# Design review: an antibody Fv against a Gemmatimonadota coiled-coil protein

The surface this binder covers is the side of a long helical protein. It is rich in charge, with acidic and basic side chains close together and only a few greasy or very small residues between them. The target is a coiled coil domain-containing protein from Gemmatimonadota, and the chain used here may be one domain of it. The binder is an antibody Fv with a heavy chain (HC) and a light chain (LC).

Target sequence: MDWKAKFQDVLTDLERERDELRVRMHLAKAEARDELAKLDEKLDELRFRAGAARTEAKSAMGEIGEAAGRLADEIREGYDRVRKTL

Starting design, HC then LC: VH: QVQLVQSGAEVKETGESLNISCKVSGNIFTSSYLSWVRQMPGNGLEWMGRIGLGSSLTNYRPSFQGHVTISADKSTSTAYLQWRSLKASDTAMYYCARLQPLRAPGFFSLGSFDIWGQGTMVTVSS VL: EIVMTQSPLTLPVTPGAPASISCRSSQSLVYVNGNDELDWYLQKPGQSPQLLIYLVSKRFSGVPDRFSGSGSGTDFTLKISRVEAEDVGVYYCMQTLSLYDFGQGTRLEIK

Co-folded model of the target and the binder:
Amino acid sequence: MDWKAKFQDVLTDLERERDELRVRMHLAKAEARDELAKLDEKLDELRFRAGAARTEAKSAMGEIGEAAGRLADEIREGYDRVRKTL
Amino acid sequence: QVQLVQSGAEVKETGESLNISCKVSGNIFTSSYLSWVRQMPGNGLEWMGRIGLGSSLTNYRPSFQGHVTISADKSTSTAYLQWRSLKASDTAMYYCARLQPLRAPGFFSLGSFDIWGQGTMVTVSS
Amino acid sequence: EIVMTQSPLTLPVTPGAPASISCRSSQSLVYVNGNDELDWYLQKPGQSPQLLIYLVSKRFSGVPDRFSGSGSGTDFTLKISRVEAEDVGVYYCMQTLSLYDFGQGTRLEIK
Repeated sequence: MDWKAKFQDVLTDLERERDELRVRMHLAKAEARDELAKLDEKLDELRFRAGAARTEAKSAMGEIGEAAGRLADEIREGYDRVRKTL
Repeated sequence: QVQLVQSGAEVKETGESLNISCKVSGNIFTSSYLSWVRQMPGNGLEWMGRIGLGSSLTNYRPSFQGHVTISADKSTSTAYLQWRSLKASDTAMYYCARLQPLRAPGFFSLGSFDIWGQGTMVTVSS
Repeated sequence: EIVMTQSPLTLPVTPGAPASISCRSSQSLVYVNGNDELDWYLQKPGQSPQLLIYLVSKRFSGVPDRFSGSGSGTDFTLKISRVEAEDVGVYYCMQTLSLYDFGQGTRLEIK
């Protein structure tokens, strides 16, 4: 129920996935590098949404949480696609 | 060497539209946010909004939402700041600045404005 | 939006003397990884802003070591150990935790 704690866990997991893929980025084809670049921007946007929830009331808005959840799922799916090409 | 090159100075009247640009030279990747920063005469810096060149995601400072439109053209690595109807209070210097979202593994940050354009002076007379 | 408050707003300094600029945020700038998300920028007369310090205390490439940053939470400080003529300009802190907010600026002047 604590949206801030939930987003912190999600961000930590996605940052770990990013770091794992970046270690192998030198093996990536141009298309995979382009996808990683877009995912970096999306992860930064997710970080903003988590920051916004942190600077607002602790009762994080349901709309903010749902939009952030959809973005997190999109990022995770993107990392899975890139991983399959490595 | 990455550079941000902005369009030239503008002299306009209230009610006119305007579109100014910021081109990234030497663009190798699409993973950059470009921000617009306003500096009114004699005043400090004010972040207006940003756009991701790869994703087209935008964020605006609420006070600028609806007053300006930020857009980008991926094929030319150019970001734009547009007004539909200028006000005299839009008289200011406008900078674009680049954010590299990734600095180091395991250390996620929004990054910093490490490269700035030369500025575009916009003068709006009533 | 996070309010960033700098002091002093104008700082006259004798050449060679130290300078200290304060920046206070309306809320904690600590990110989930424990880092404080704060930058310092310098705008020299007639120039675009330039990055000096990121993540509170890390000097950007080419920035002399007489510049140092410190602080945590809501209180941050930029120090110049020995002010030189080329340091004249306006110094801004900026939070990077929730998008971006600049402080109002501190004008460093040689007296």

Residues are counted sequentially along each chain as shown, not by an antibody numbering scheme. On the target, the covered surface includes K4, F7 and Q8 on one stretch of helix, and a longer run from R33 to T55. That run holds the acidic residues D40, E41, D44 and E45, then R47, F48, and the small residues A50 and G51.

Every structure and every outcome below is computed, not measured: a structure prediction model scores each interface, and no assay has tested any of them. Each round makes its replacements in the best design so far. The starting design has no placement on the target that the model trusts.

## Round 1: HC Y33W

The replacement Y33W, in the first heavy-chain loop (CDR-H1), is predicted to be harmful, and the starting design stays the best so far. It exchanges one aromatic side chain for a larger one that lacks tyrosine's hydroxyl. Neither version is placed with confidence, so the contacts cannot explain the drop.

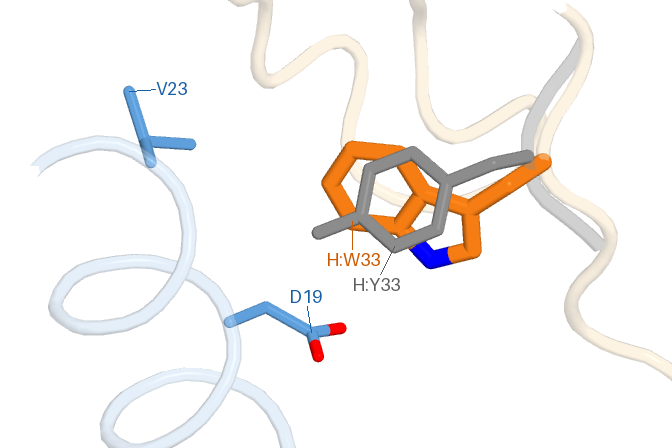
HC Y33W, with the earlier binder laid onto the new pose: old side chain gray, new one orange, target residues D19 and V23 blue. Each close-up shows one of several predicted models, with close polar atoms joined by dashes; only those that persist from model to model count as bonds in the text.

## Round 2: HC G54N

G54N, in CDR-H2, is predicted to be helpful and becomes the best design so far. G54 has no trusted contacts to compare with. N54 sits against the target's A37, K38 and E41, and both its backbone and its side chain hydrogen-bond to E41. Glycine has no side chain to offer, so the likely gain is asparagine's polar group, which suits an acidic partner.

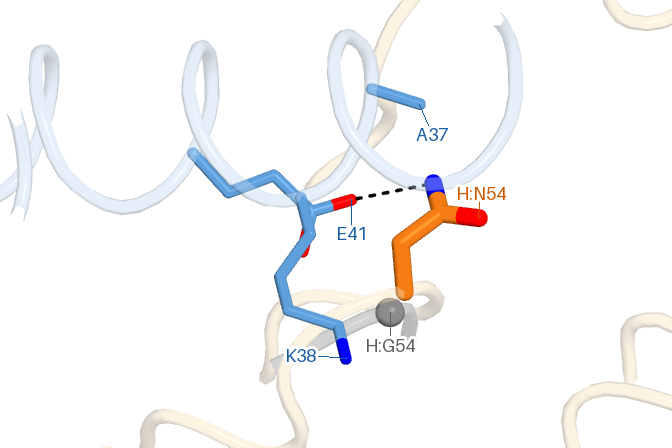
HC G54N beside target residues A37, K38 and E41.

## Round 3: LC Y31D

Y31D, in the first light-chain loop (CDR-L1), is predicted to be harmless. It brings no improvement, so Y31 stays. The tyrosine side chain hydrogen-bonds to the backbone of the target's R47 and rests against R47, A50 and G51. D31 gives all of that up for a faint contact with R54. Such a loss might be expected to cost something, and the contacts do not show why it doesn't.

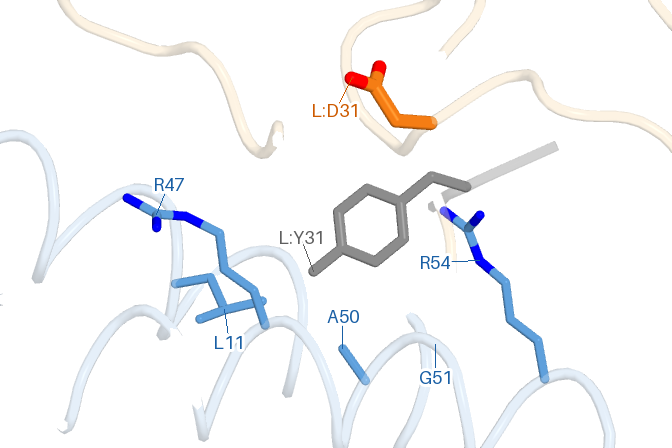
LC Y31D with target residues L11, R47, A50, G51 and R54.

## Round 4: HC S31G/S32L and LC S98A

This round joins two neighboring replacements in CDR-H1, S31G and S32L, with S98A in CDR-L3. Together they are predicted to be helpful, and all three are carried forward. S31 lies against the target's A37 and E41, whereas G31 makes a backbone hydrogen bond to D40. Position 32 keeps its backbone hydrogen bond to E41 whether it is serine or leucine. On the light chain, residue 98 has only slight contact with F48 and T55 after the change, and loses a similar touch on A52. HC L57 also loses its contact with E45. The new bond to D40 is a plausible contributor, but nothing here separates the three replacements.

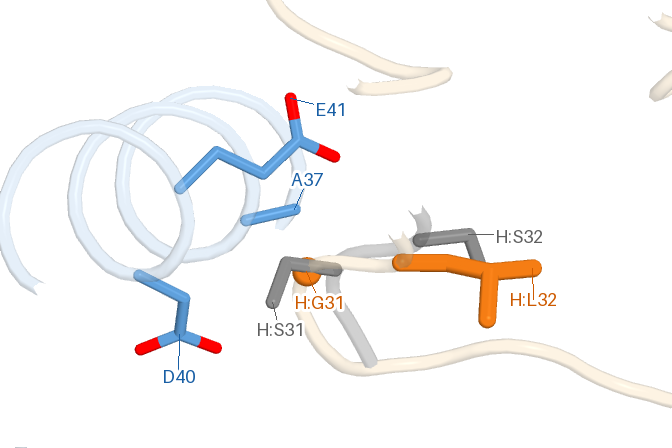
HC S31G/S32L with target residues A37, D40 and E41.

## Round 5: HC R50M

R50M, in CDR-H2, is predicted to be strongly harmful, so R50 stays. The arginine forms salt bridges with the target's D44 and E45 and also packs against F48. Methionine has similar reach but no charge, and the model no longer finds a placement it trusts. The likely reason is the loss of a positive charge facing two acidic residues.

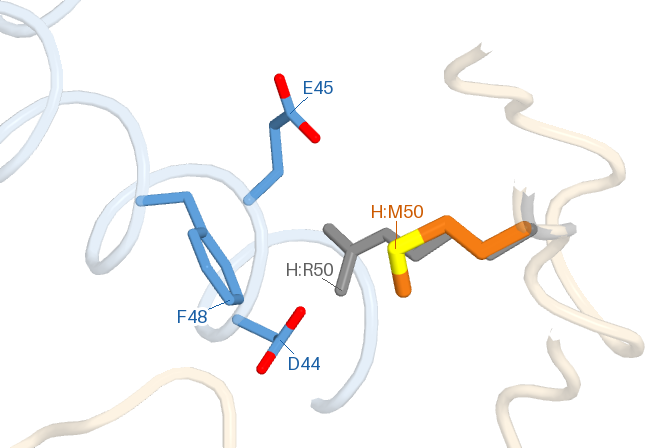
HC R50M laid onto the earlier design's pose, with target residues D44, E45 and F48.

## Round 6: HC Y33D/L53S/L57V

Y33D in CDR-H1 and L53S and L57V in CDR-H2, made together, are predicted to be strongly harmful, and none is kept. In the best design so far, the Y33 side chain hydrogen-bonds to the backbone of the target's E41 and packs on E41 and D44. L53 hydrogen-bonds to E41 through its own backbone, and L57 rests on K42. The triple variant has no trusted pose. An aspartate at position 33 would put negative charge beside E41 and D44, which may be part of the trouble, but the three effects cannot be told apart.

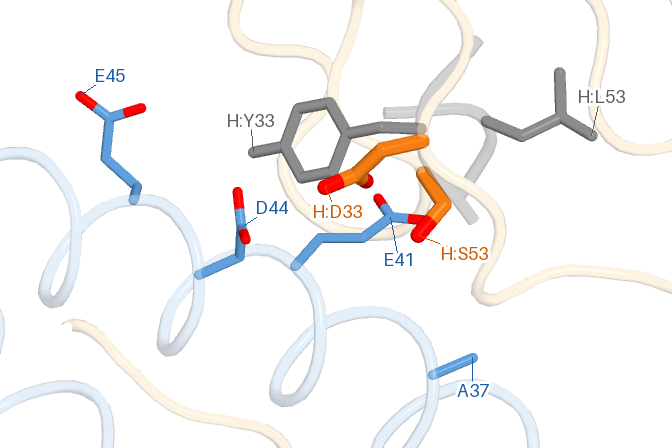
HC Y33D and L53S laid onto the earlier design's pose, with target residues A37, E41, D44 and E45.

## Round 7: HC L32R

L32R, in CDR-H1, is predicted to be harmful, and L32 remains. An arginine near acidic residues sounds attractive, yet no salt bridge appears. The backbone hydrogen bond from position 32 to the target's E41 disappears, leaving only a glancing contact with that residue. Elsewhere, the binder's HC R103 ends up near the target's R22, two positive charges close together. The lost bond and this repulsion may both contribute.

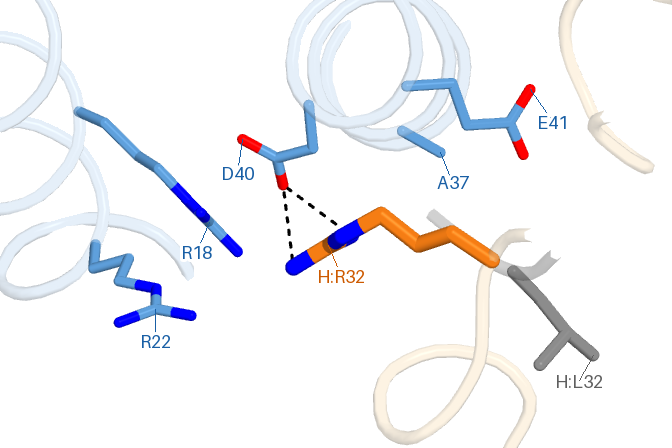
HC L32R with target residues R18, R22, A37, D40 and E41.

## Round 8: HC G31T/N59E

G31T in CDR-H1 and N59E in CDR-H2, tried as a pair, are predicted to be strongly harmful, and the best design so far is unchanged. Before the change, the backbone of G31 hydrogen-bonds to the target's D40, and the N59 side chain hydrogen-bonds to E45. Afterward there is no trusted pose, so the contacts do not reveal which replacement does the damage.

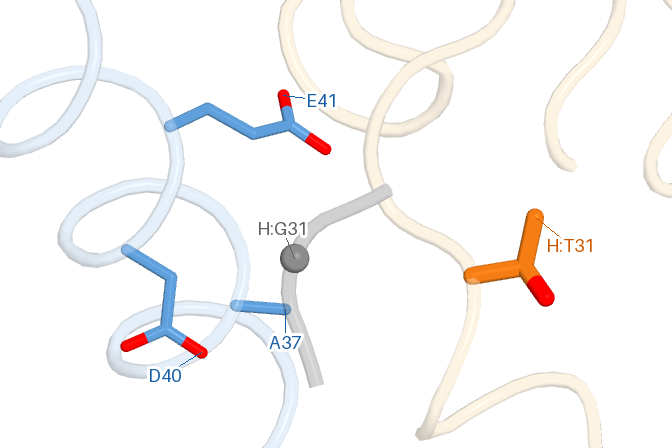
HC G31T laid onto the earlier design's pose, with target residues A37, D40 and E41.

## Round 9: HC L57I/N59D

L57I and N59D, both in CDR-H2, are together predicted to be harmless, with no gain to carry forward. I57 still packs on the target's K42 and now reaches E45 as well. At position 59, a hydrogen bond to E45 gives way to an aspartate near that same residue, like charge facing like charge. The added packing may offset the poorer charge match. In this pairing, at least, an acidic residue at 59 is tolerated.

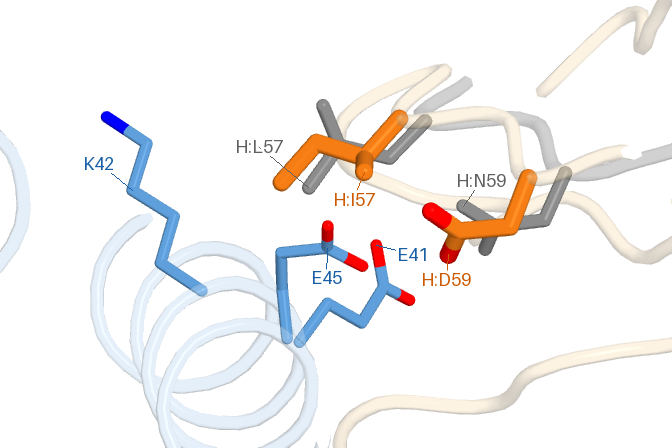
HC L57I/N59D with target residues E41, K42 and E45.

## Round 10: LC Y31F/V32I

Y31F and V32I, adjacent in CDR-L1, are together predicted to be helpful, and both are carried forward. Y31F removes the hydroxyl and with it the side chain's hydrogen bond to the backbone of the target's R47, but F31 still packs on R47, A50 and G51. V32 touches K4 and A50, while the larger I32 rests on K4, F7 and Q8. LC E37 also gains a salt bridge with the target's R47. Greater hydrophobic bulk near F7 is a reasonable explanation, though the two replacements are not tested apart.

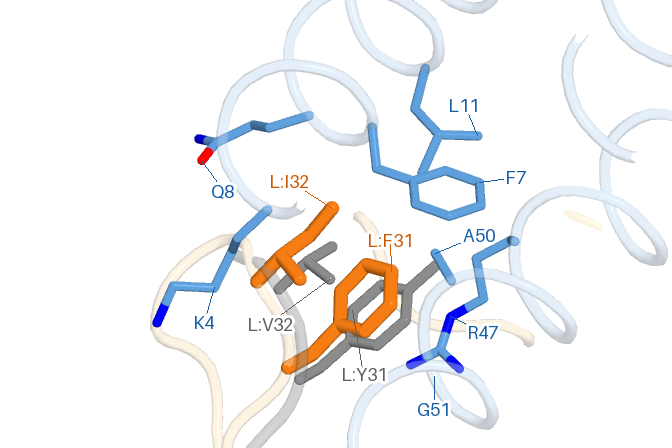
LC Y31F/V32I with target residues K4, F7, Q8, L11, R47, A50 and G51.

## Round 11: HC L99I and LC L99F

Two different positions share a number here: HC L99I lies in CDR-H3 and LC L99F in CDR-L3. Together they are predicted to be harmful, and both leucines stay. HC L99 has only a slight contact with the target's D44, and I99 has no lasting contact at all. On the light chain, both leucine and phenylalanine pack on F48. These small differences do not account for the result.

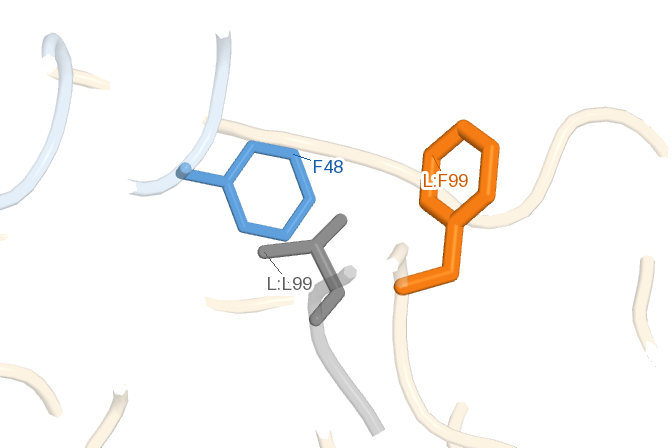
LC L99F beside target residue F48.

## Round 12: HC G52R

G52R, in CDR-H2, is predicted to be strongly harmful, and the glycine is retained. G52 merely grazes the target's E41. Arginine's charge would seem to suit this acidic neighborhood, but the variant has no trusted pose. Its size is the likelier problem, in a spot where glycine sits close to the target.

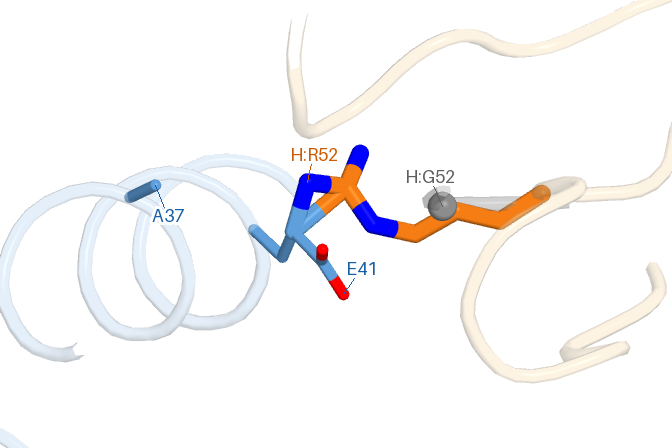
HC G52R with target residues A37 and E41.

## Round 13: HC R50K

R50K, in CDR-H2, is predicted to be harmless, and R50 stays because nothing improves. The salt bridges to the target's D44 and E45 are no longer seen, and K50 packs on F48 instead. HC Y33 and HC L99 also move onto F48, while LC L99 leaves it. LC F31 and LC E37 lose their contacts with R47, and HC R103 comes near R18, another like-charge pairing. Lysine keeps the positive charge that methionine lacks, which may be why this replacement is tolerated.

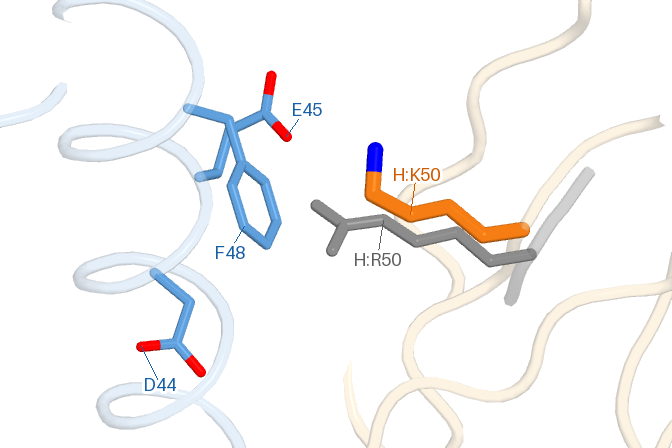
HC R50K with target residues D44, E45 and F48.

## Round 14: HC L53I/F107R

L53I in CDR-H2 and F107R in CDR-H3 are together predicted to be harmless, and neither is adopted. Position 53 keeps its backbone hydrogen bond to the target's E41, and isoleucine is as greasy as leucine. F107 has no lasting contact with the target, and R107 only brushes E15. With so little altered at the interface, a flat result is unsurprising.

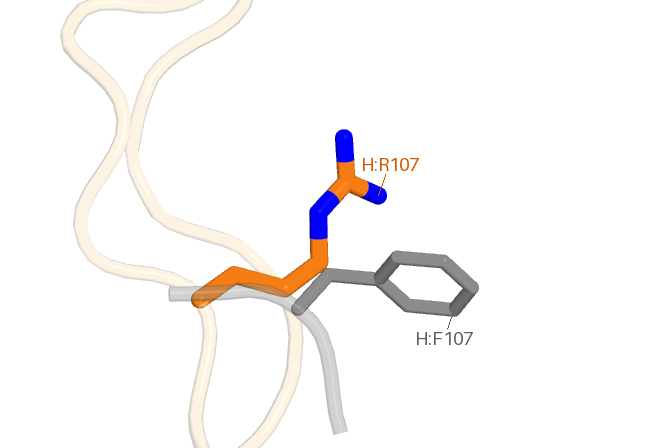
HC F107R, with no target residue close enough to be drawn.

## Round 15: HC G52Y

G52Y, in CDR-H2, is predicted to be harmful, so glycine stays. On paper the contacts look richer: the Y52 side chain hydrogen-bonds to the target's D44 and packs on D44, E45 and F48. But the binder also takes up a different pose. A bulky side chain at 52 may force that shift, and its new contacts do not make up for it.

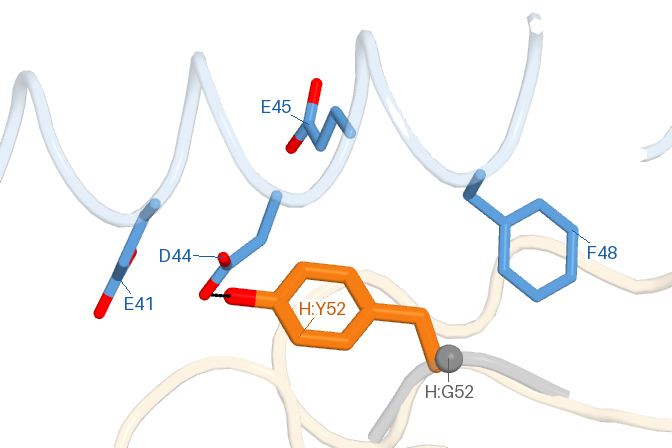
HC G52Y, with the earlier binder laid onto the new pose, and target residues E41, D44, E45 and F48.

## Round 16: HC L99Y/S109G and LC S28G

HC L99Y and S109G, both in CDR-H3, and LC S28G in CDR-L1 are together predicted to be harmless, and the best design so far stands. Y99 gains a side-chain hydrogen bond to the target's D44 and packs on it. Position 109 has no lasting contact either way, and LC residue 28 only skims R54 in both versions. The salt bridge between LC E37 and the target's R47 is lost, which may cancel what Y99 adds.

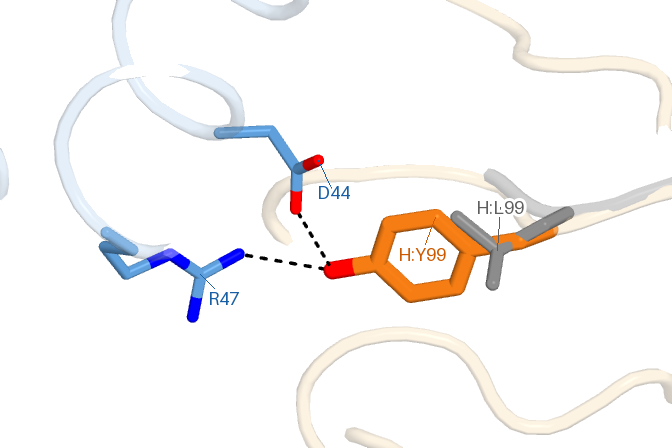
HC L99Y with target residues D44 and R47.

## The final design

The overall best is the design from round 10. It differs from the start by HC S31G, S32L and G54N and by LC Y31F, V32I and S98A. Compared with the start, the combined changes are predicted to be strongly helpful, and the modelled interface earns moderate confidence.

Final design, HC then LC: VH: QVQLVQSGAEVKETGESLNISCKVSGNIFTGLYLSWVRQMPGNGLEWMGRIGLNSSLTNYRPSFQGHVTISADKSTSTAYLQWRSLKASDTAMYYCARLQPLRAPGFFSLGSFDIWGQGTMVTVSS VL: EIVMTQSPLTLPVTPGAPASISCRSSQSLVFINGNDELDWYLQKPGQSPQLLIYLVSKRFSGVPDRFSGSGSGTDFTLKISRVEAEDVGVYYCMQTLALYDFGQGTRLEIK

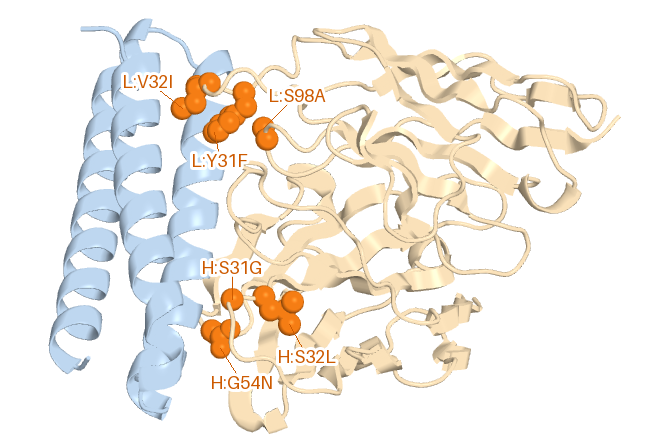
The whole final complex, target pale blue and binder pale orange, with side chains that differ from the start shown as orange spheres.

## What this target wants from a binder

The predictions favor a heavy chain that answers the acidic run D40, E41, D44 and E45. HC position 50 needs a positive charge: arginine is best placed, lysine is tolerated, and uncharged methionine is not. Asparagine at 54 serves E41 well. HC Y33 is worth keeping, since neither replacement there does well, although one was judged without a trusted pose and the other came in a group. HC G52 should stay small, because both bulky replacements are predicted to hurt.

HC 31 and 32 contact the target through their backbones. Glycine and leucine are the versions to keep, arginine at 32 is one to avoid, and threonine at 31 is suspect only as part of a pair. HC 57 and 59 accept isoleucine and aspartate together, so their exact side chains look less critical.

The light chain's task is mostly greasy packing: phenylalanine at 31 over R47, A50 and G51, isoleucine at 32 near F7, and leucine at 99 on F48. The gain from the first two is shared, and aspartate at 31 was harmless in an earlier design, so that position may be forgiving. Above all, the predictions warn against judging a replacement by its contact count: G52Y gains contacts and still ranks worse.